# Reading a minibinder interface on heat-labile enterotoxin IIA

A methionine on a helix sits at the heart of this site on our target, the B chain of heat-labile enterotoxin IIA from Enterobacteriaceae. An 80-residue minibinder gathers side chains around it and pairs its own fourth strand with a nearby target strand.

Target sequence: MKLSYISKAYFLFLCVMPSLAYAGPSKSFIDACNATTGKLWSEEYLIKYSADTNTEHNGIYVVSESGGVWRIPGAQYYPDNHIVNEAYKTALIAVMTGMPVSLCATESTTPNEIWSIEIRNK

Starting binder: GIEATRRATKASLLDTLNSTPGLVVEDFDVDILKEDDPDDPYYYFELSITTRDGSGIRRSYVHTIIVSKDLKTMIFKKQQ

This is the structural model for those sequences.
């Protein structure tokens, strides 16, 4: 409403604070996740990263400070291994650096399977 | 051996970080956390890392890195 007129100056002001403080996922990430059946986790801090060598559940597992457990599934979801490697790399960077991530993933009970992962970096 | 694995682990992780746009690695050390034990199938390293992101935020962490001697498994666990 008036947000569009006030928002150019105040929106920049307000958005600067969230961007500097990691205010959550980008709009494009939110929109992409909402277009799927996946659930959005907006801000997770990954504290564990492990490879699983079980042939039935191949993939990378991550655990957050909030206690969430997710799996980045193997090549069966990404016939092009390049995209899978970029998701693995993103999770590894997040664990090493402590940068928060946003996740779009299934709501299954164990483990939730990651479809998309984003480090919100300015 | 353990020293060769330490160096390879350090190089691989640093390559990953250096490929990340906007991220500055200010400190990055991989040390042996536990002496090699022939009866243990794992090596144990400690990663000390400090980075600065594109927003200027500095983050410092210490991780335990567990690497299987067959090189098929790598686990990161945040210590701090």

Nothing here is measured in a laboratory: structures and outcomes alike are computed. Each round mutates the best design so far, the incumbent.

## T20L

Is T20L predicted to bind more tightly or more loosely than the start? Far more tightly, and it becomes the incumbent. In a binder loop, threonine touches only target I93, whereas leucine also reaches M99 and N121. The longer side chain probably covers this largely nonpolar patch better. Binder P21 also gains a backbone hydrogen bond to target N121.

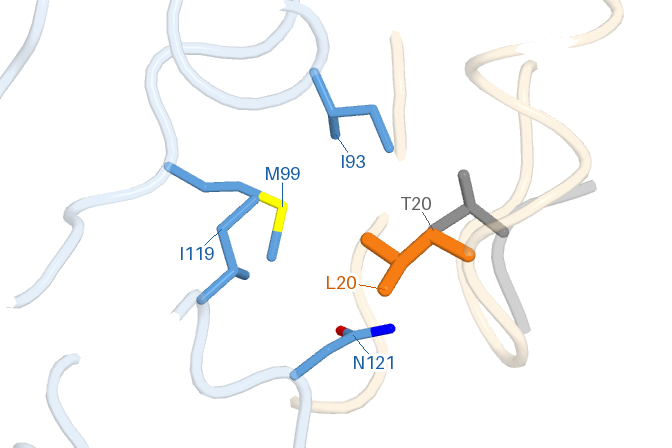
T20L, with the old side chain gray, the new one orange, and target I93, M99, I119 and N121 blue. These views use one predicted model apiece and draw its polar contacts as dashes; some don't hold up in repeat predictions, and the text doesn't count them.

## I49V/M74L

Does I49V/M74L improve on the incumbent? No, the prediction is roughly equal, so the incumbent stays. On strand 2, the smaller V49 only grazes target M96, at no evident cost. On strand 4, L74 keeps methionine's backbone hydrogen bond with target A51.

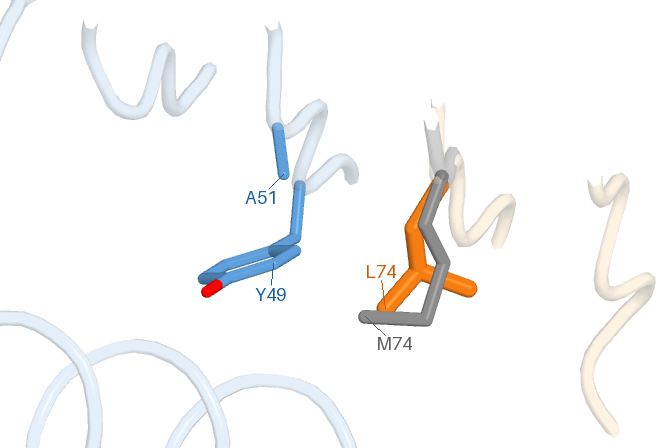
M74L beside target Y49 and A51.

## L17Y/M74N

Any benefit from L17Y/M74N? None; it is a large predicted liability. The variant cannot be placed reliably, so its contacts are unknown. Tyrosine may crowd the spot where the binder's helical L17 meets target M96, but asparagine on the pairing strand could share the blame.

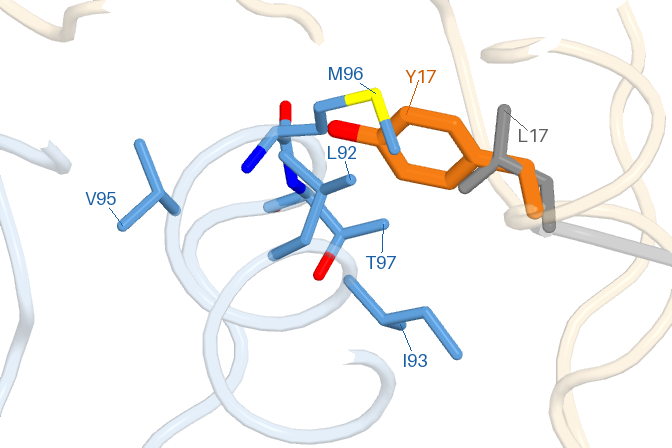
L17Y laid onto the earlier pose, near target L92, I93 and M96.

## R59K

Does R59K bind more tightly than the incumbent? No, far less tightly, by prediction. Arginine on strand 3 lies against target G98 and M99, while lysine finds no lasting contact, and binder L20 and G54 let go of target N121. Positive charge alone seems insufficient.

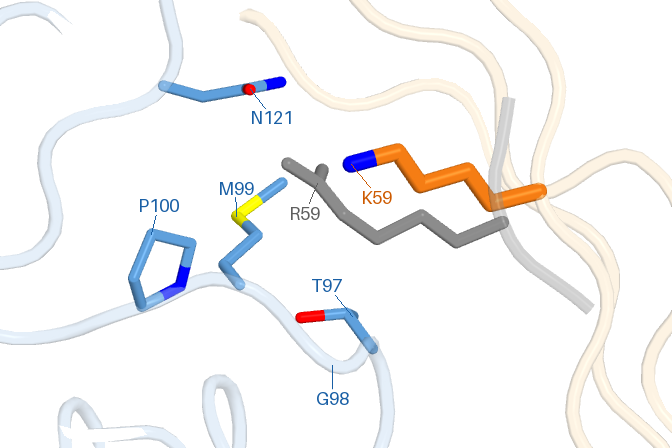
R59K near target G98, M99 and N121.

## I49T/K77E

What happens to binding with I49T/K77E? Predicted binding increases, and both mutations carry forward. Where isoleucine rests against target M96, T49 hydrogen-bonds to its backbone, while binder H63 loses its own bond there. On strand 4, E77 brushes target I47, as lysine does, and now also K48, whose charge may suit it. Either mutation could be responsible.

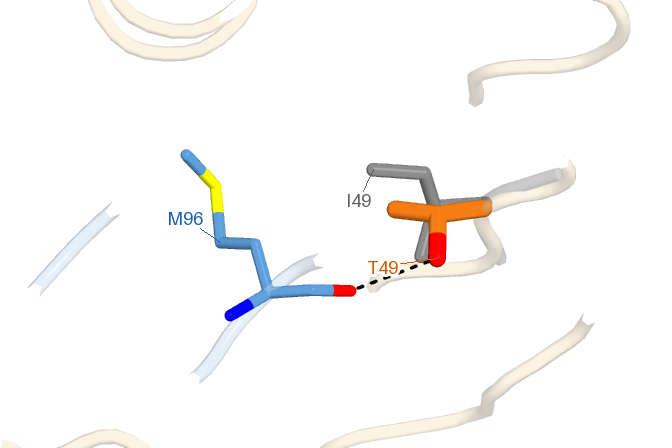
I49T beside target M96.

## R59L

Is binding increased, decreased or unchanged by R59L? Sharply decreased, in the prediction. Leucine gives up target G98 and M99 and merely skims T97. Since lysine also fares badly, this target loop probably favors arginine's long reach and flat guanidinium group.

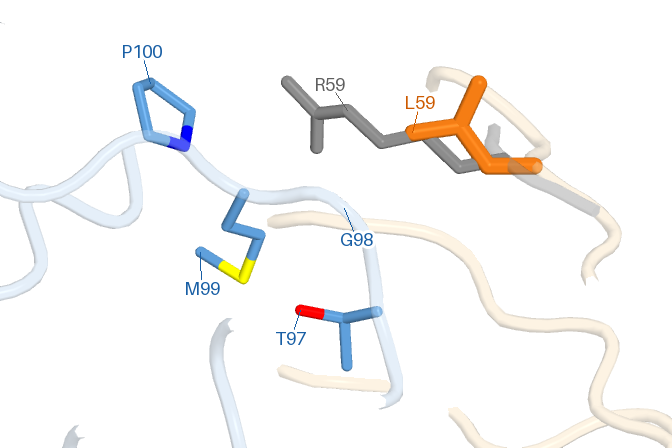
R59L near target T97, G98 and M99.

## P21T

Is the P21T variant tighter or looser? Neither; its modelled affinity about matches the incumbent's. This binder loop residue bonds to target N121 through its backbone, which threonine can do as well as proline.

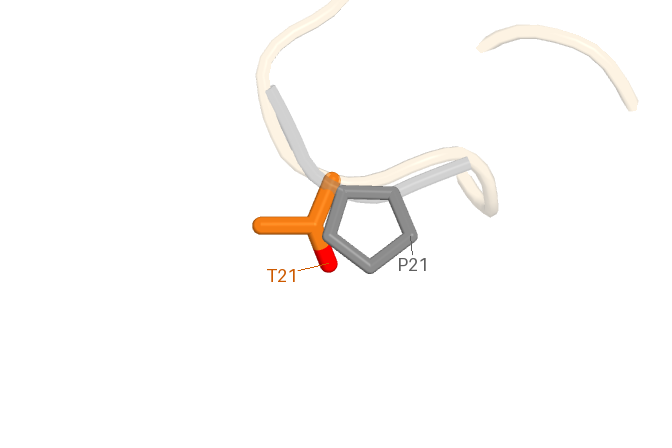
P21T, with no target residue close enough to draw.

## L17K/K78R

Is L17K/K78R predicted to be an improvement? No, a long step backward, with no dependable placement of the binder. Lysine puts a charge where leucine meets target I93 and M96, a plausible penalty. But binder K78, which pairs with target I47 and forms a salt bridge with E65, changes too, so the cause remains open.

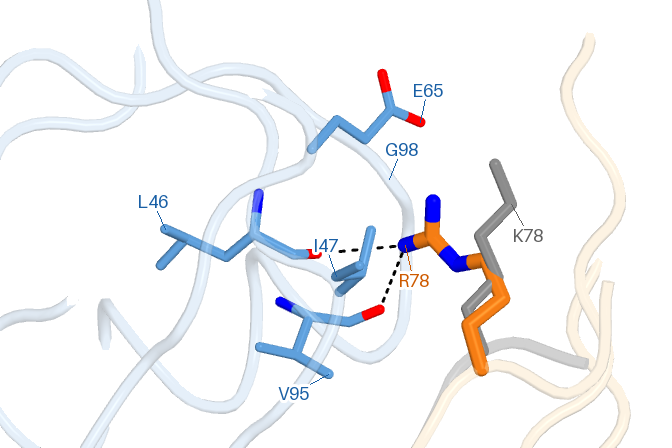
K78R near target I47, E65 and V95.

## F76V

Does F76V bring any benefit? Yes, a predicted benefit, and it joins the incumbent. Valine keeps the backbone bond with target Y49 but gives up the ring's packing against Y49, L92 and M96. Its strand neighbors T73, M74 and I75 gain contacts with target D52, Y49 and K48, respectively. Less bulk may let the strands settle together.

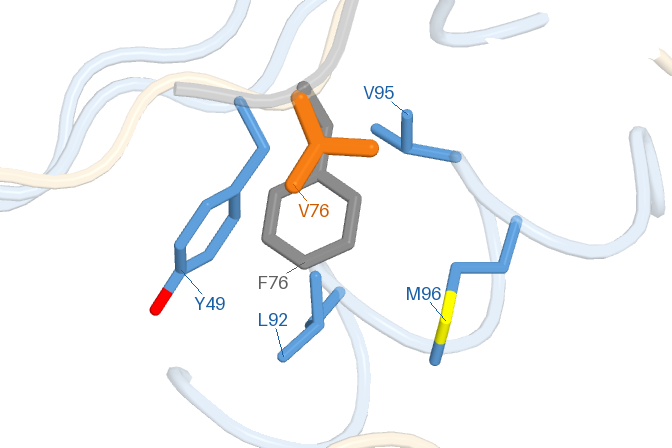
F76V beside target Y49, L92, V95 and M96.

## L13F

Does L13F bind more tightly? No, about as tightly, as computed. Either side chain on the binder helix meets target L92 and M96, so the ring appears to fit without adding anything.

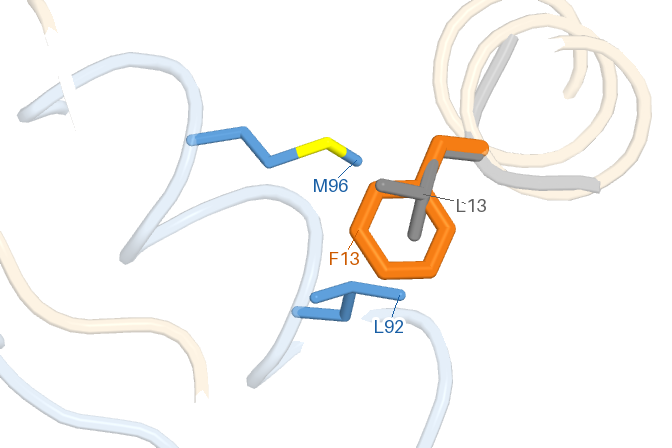
L13F near target L92 and M96, with the old binder laid onto the new pose.

## L20K

What happens with L20K? Predicted binding stays put, and leucine remains. Lysine still lies along target I93, M99 and I119, although contacts with N121 lapse. Its long hydrocarbon stem presumably stands in for leucine.

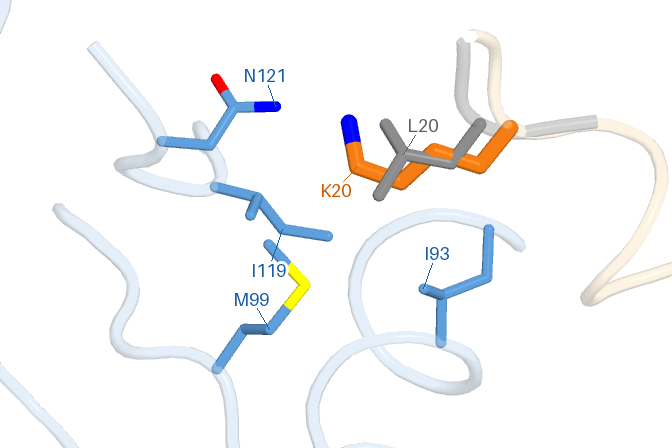
L20K beside target I93, M99, I119 and N121.

## T16R/L20V

How should we classify T16R/L20V? As a decrease in predicted binding. On the binder helix, R16 keeps target K89, I93 and M96 but loses L92. V20 reaches only target I93, like the original threonine. That fits a need for length at position 20, though arginine may contribute.

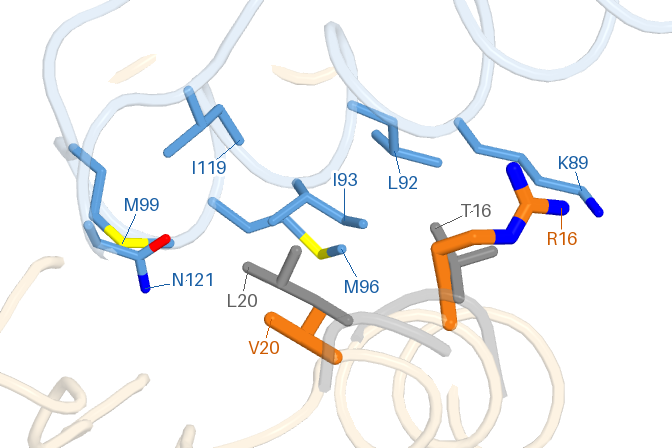
T16R/L20V near target K89, L92, I93 and M99.

## T16V/Y61N

Tighter or looser with T16V/Y61N? Neither; expected affinity is about the same. Valine, similar in shape to threonine, keeps its contacts on the target helix. On strand 3, N61 trades tyrosine's packing against target T97 and G98 for a hydrogen bond to the T97 backbone, perhaps an even exchange.

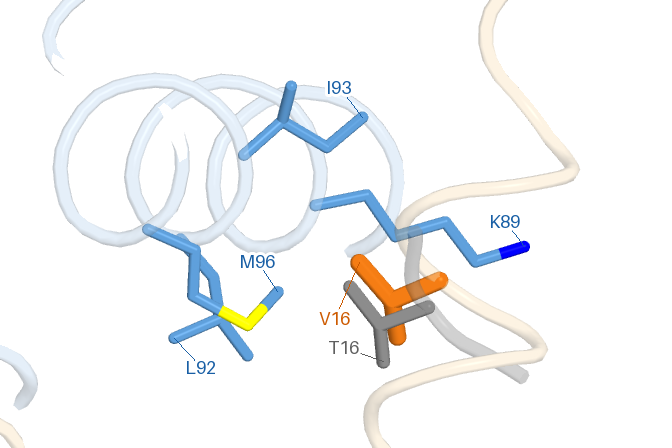
T16V beside target K89, L92, I93 and M96.

## T49Q/E77L

Is T49Q/E77L an improvement? No, a large predicted step backward. Q49 still bonds to the backbone of target M96, and L77 still touches target K48, so the contacts do not explain it. Glutamine's extra length or the loss of negative charge beside K48 might matter.

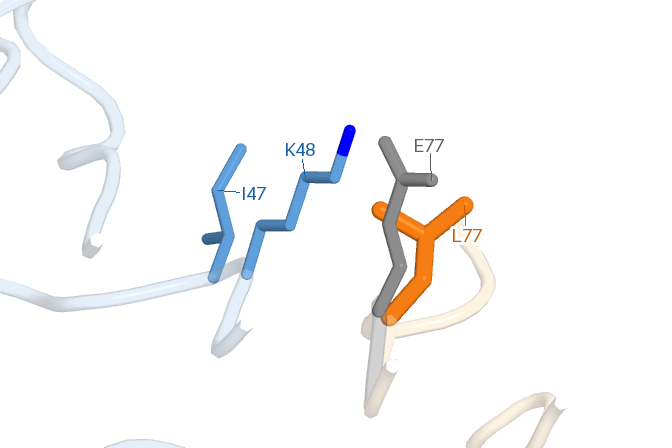
E77L beside target I47 and K48.

## D53Q/V76F

Any gain from D53Q/V76F? None; the pair is a heavy predicted liability. On strand 2, Q53 keeps target M99 and adds a hydrogen bond to N121, but binder L20 and G54 lose N121, and R59 loses target G98. F76 again meets target Y49 and L92. The earlier comparison with valine makes phenylalanine a suspect, without clearing glutamine.

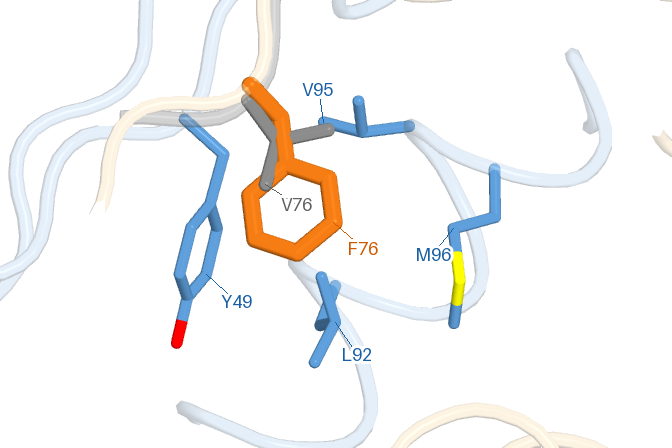
V76F near target Y49, L92, V95 and M96.

## Y61N/M74L

Does Y61N/M74L hold the target more tightly? No, about as tightly, in the model. N61 again swaps packing for a bond to the backbone of target T97. L74 loses contact with target Y49 but preserves the backbone pairing with A51, which may be what counts.

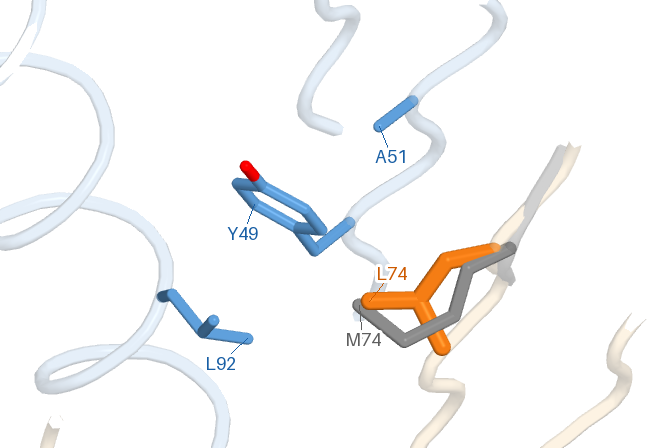
M74L near target Y49, A51 and L92.

## H63I/E77W

What does H63I/E77W do to binding? Predicted binding decreases. On strand 3, isoleucine still touches target M96 but cannot make histidine's hydrogen bond to the V95 backbone, and binder T49 loses its bond to M96. W77 stays against target K48 without a complementary charge. Any of these losses could contribute.

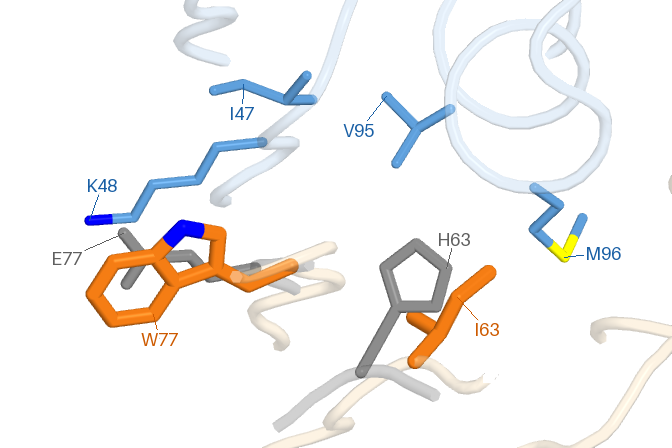
H63I/E77W near target I47, K48, V95 and M96.

## T16Y/V76M

Increased, decreased or unchanged with T16Y/V76M? Modelled binding is decreased. Y16 keeps target K89 and L92 but loses I93 and M96. M76 adds packing against target L92, V95 and M96, while binder I75 loses target K48. Extra bulk at either position may disturb the fit.

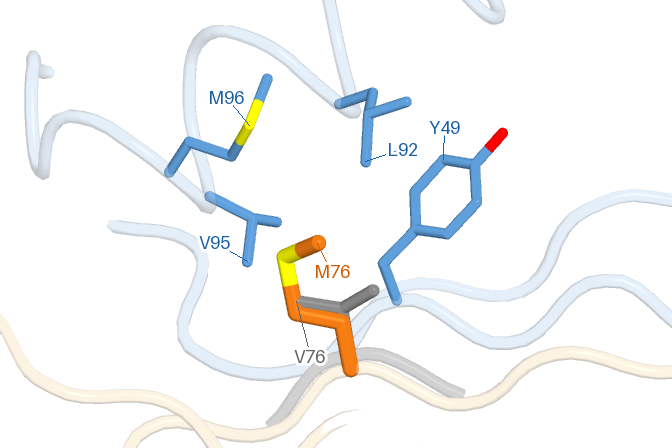
V76M beside target Y49, L92, V95 and M96.

## What this target wants

The best design of the series carries T20L/I49T/F76V/K77E and is predicted to bind far better than the start, with a confidently modelled interface.

Its sequence: GIEATRRATKASLLDTLNSLPGLVVEDFDVDILKEDDPDDPYYYFELSTTTRDGSGIRRSYVHTIIVSKDLKTMIVEKQQ

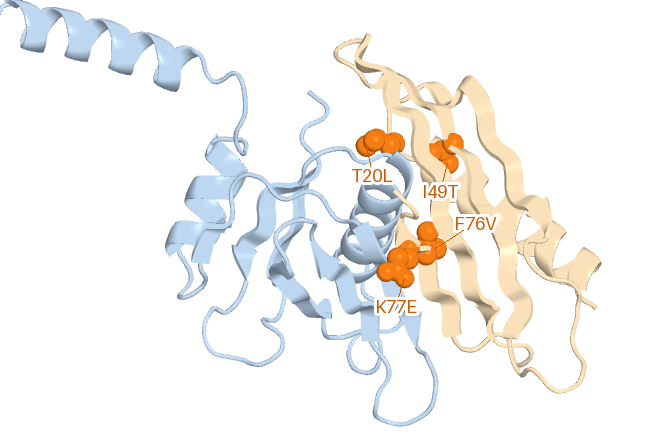
The final complex, with the target pale blue, the binder pale orange and side chains that differ from the start as orange spheres.

The predictions favor a nonpolar cradle for target M96, formed by binder L13, L17 and L47, with T49 and H63 hydrogen-bonding to the target backbone at M96 and V95. They favor arginine at binder position 59, against target G98 and M99, and a side chain at 20 long enough to span target I93 and M99. Along the paired strand, they prefer a small valine at 76, and glutamate at 77 near target K48, although that glutamate's contribution is never separated from T49's.

Binder positions 13, 21, 61 and 74 tolerate some substitution. The predictions argue against replacing R59, shortening residue 20 or enlarging residue 76. Less certainly, because those mutations come in pairs, they also disfavor charge or bulk at 17 and the loss of histidine at 63.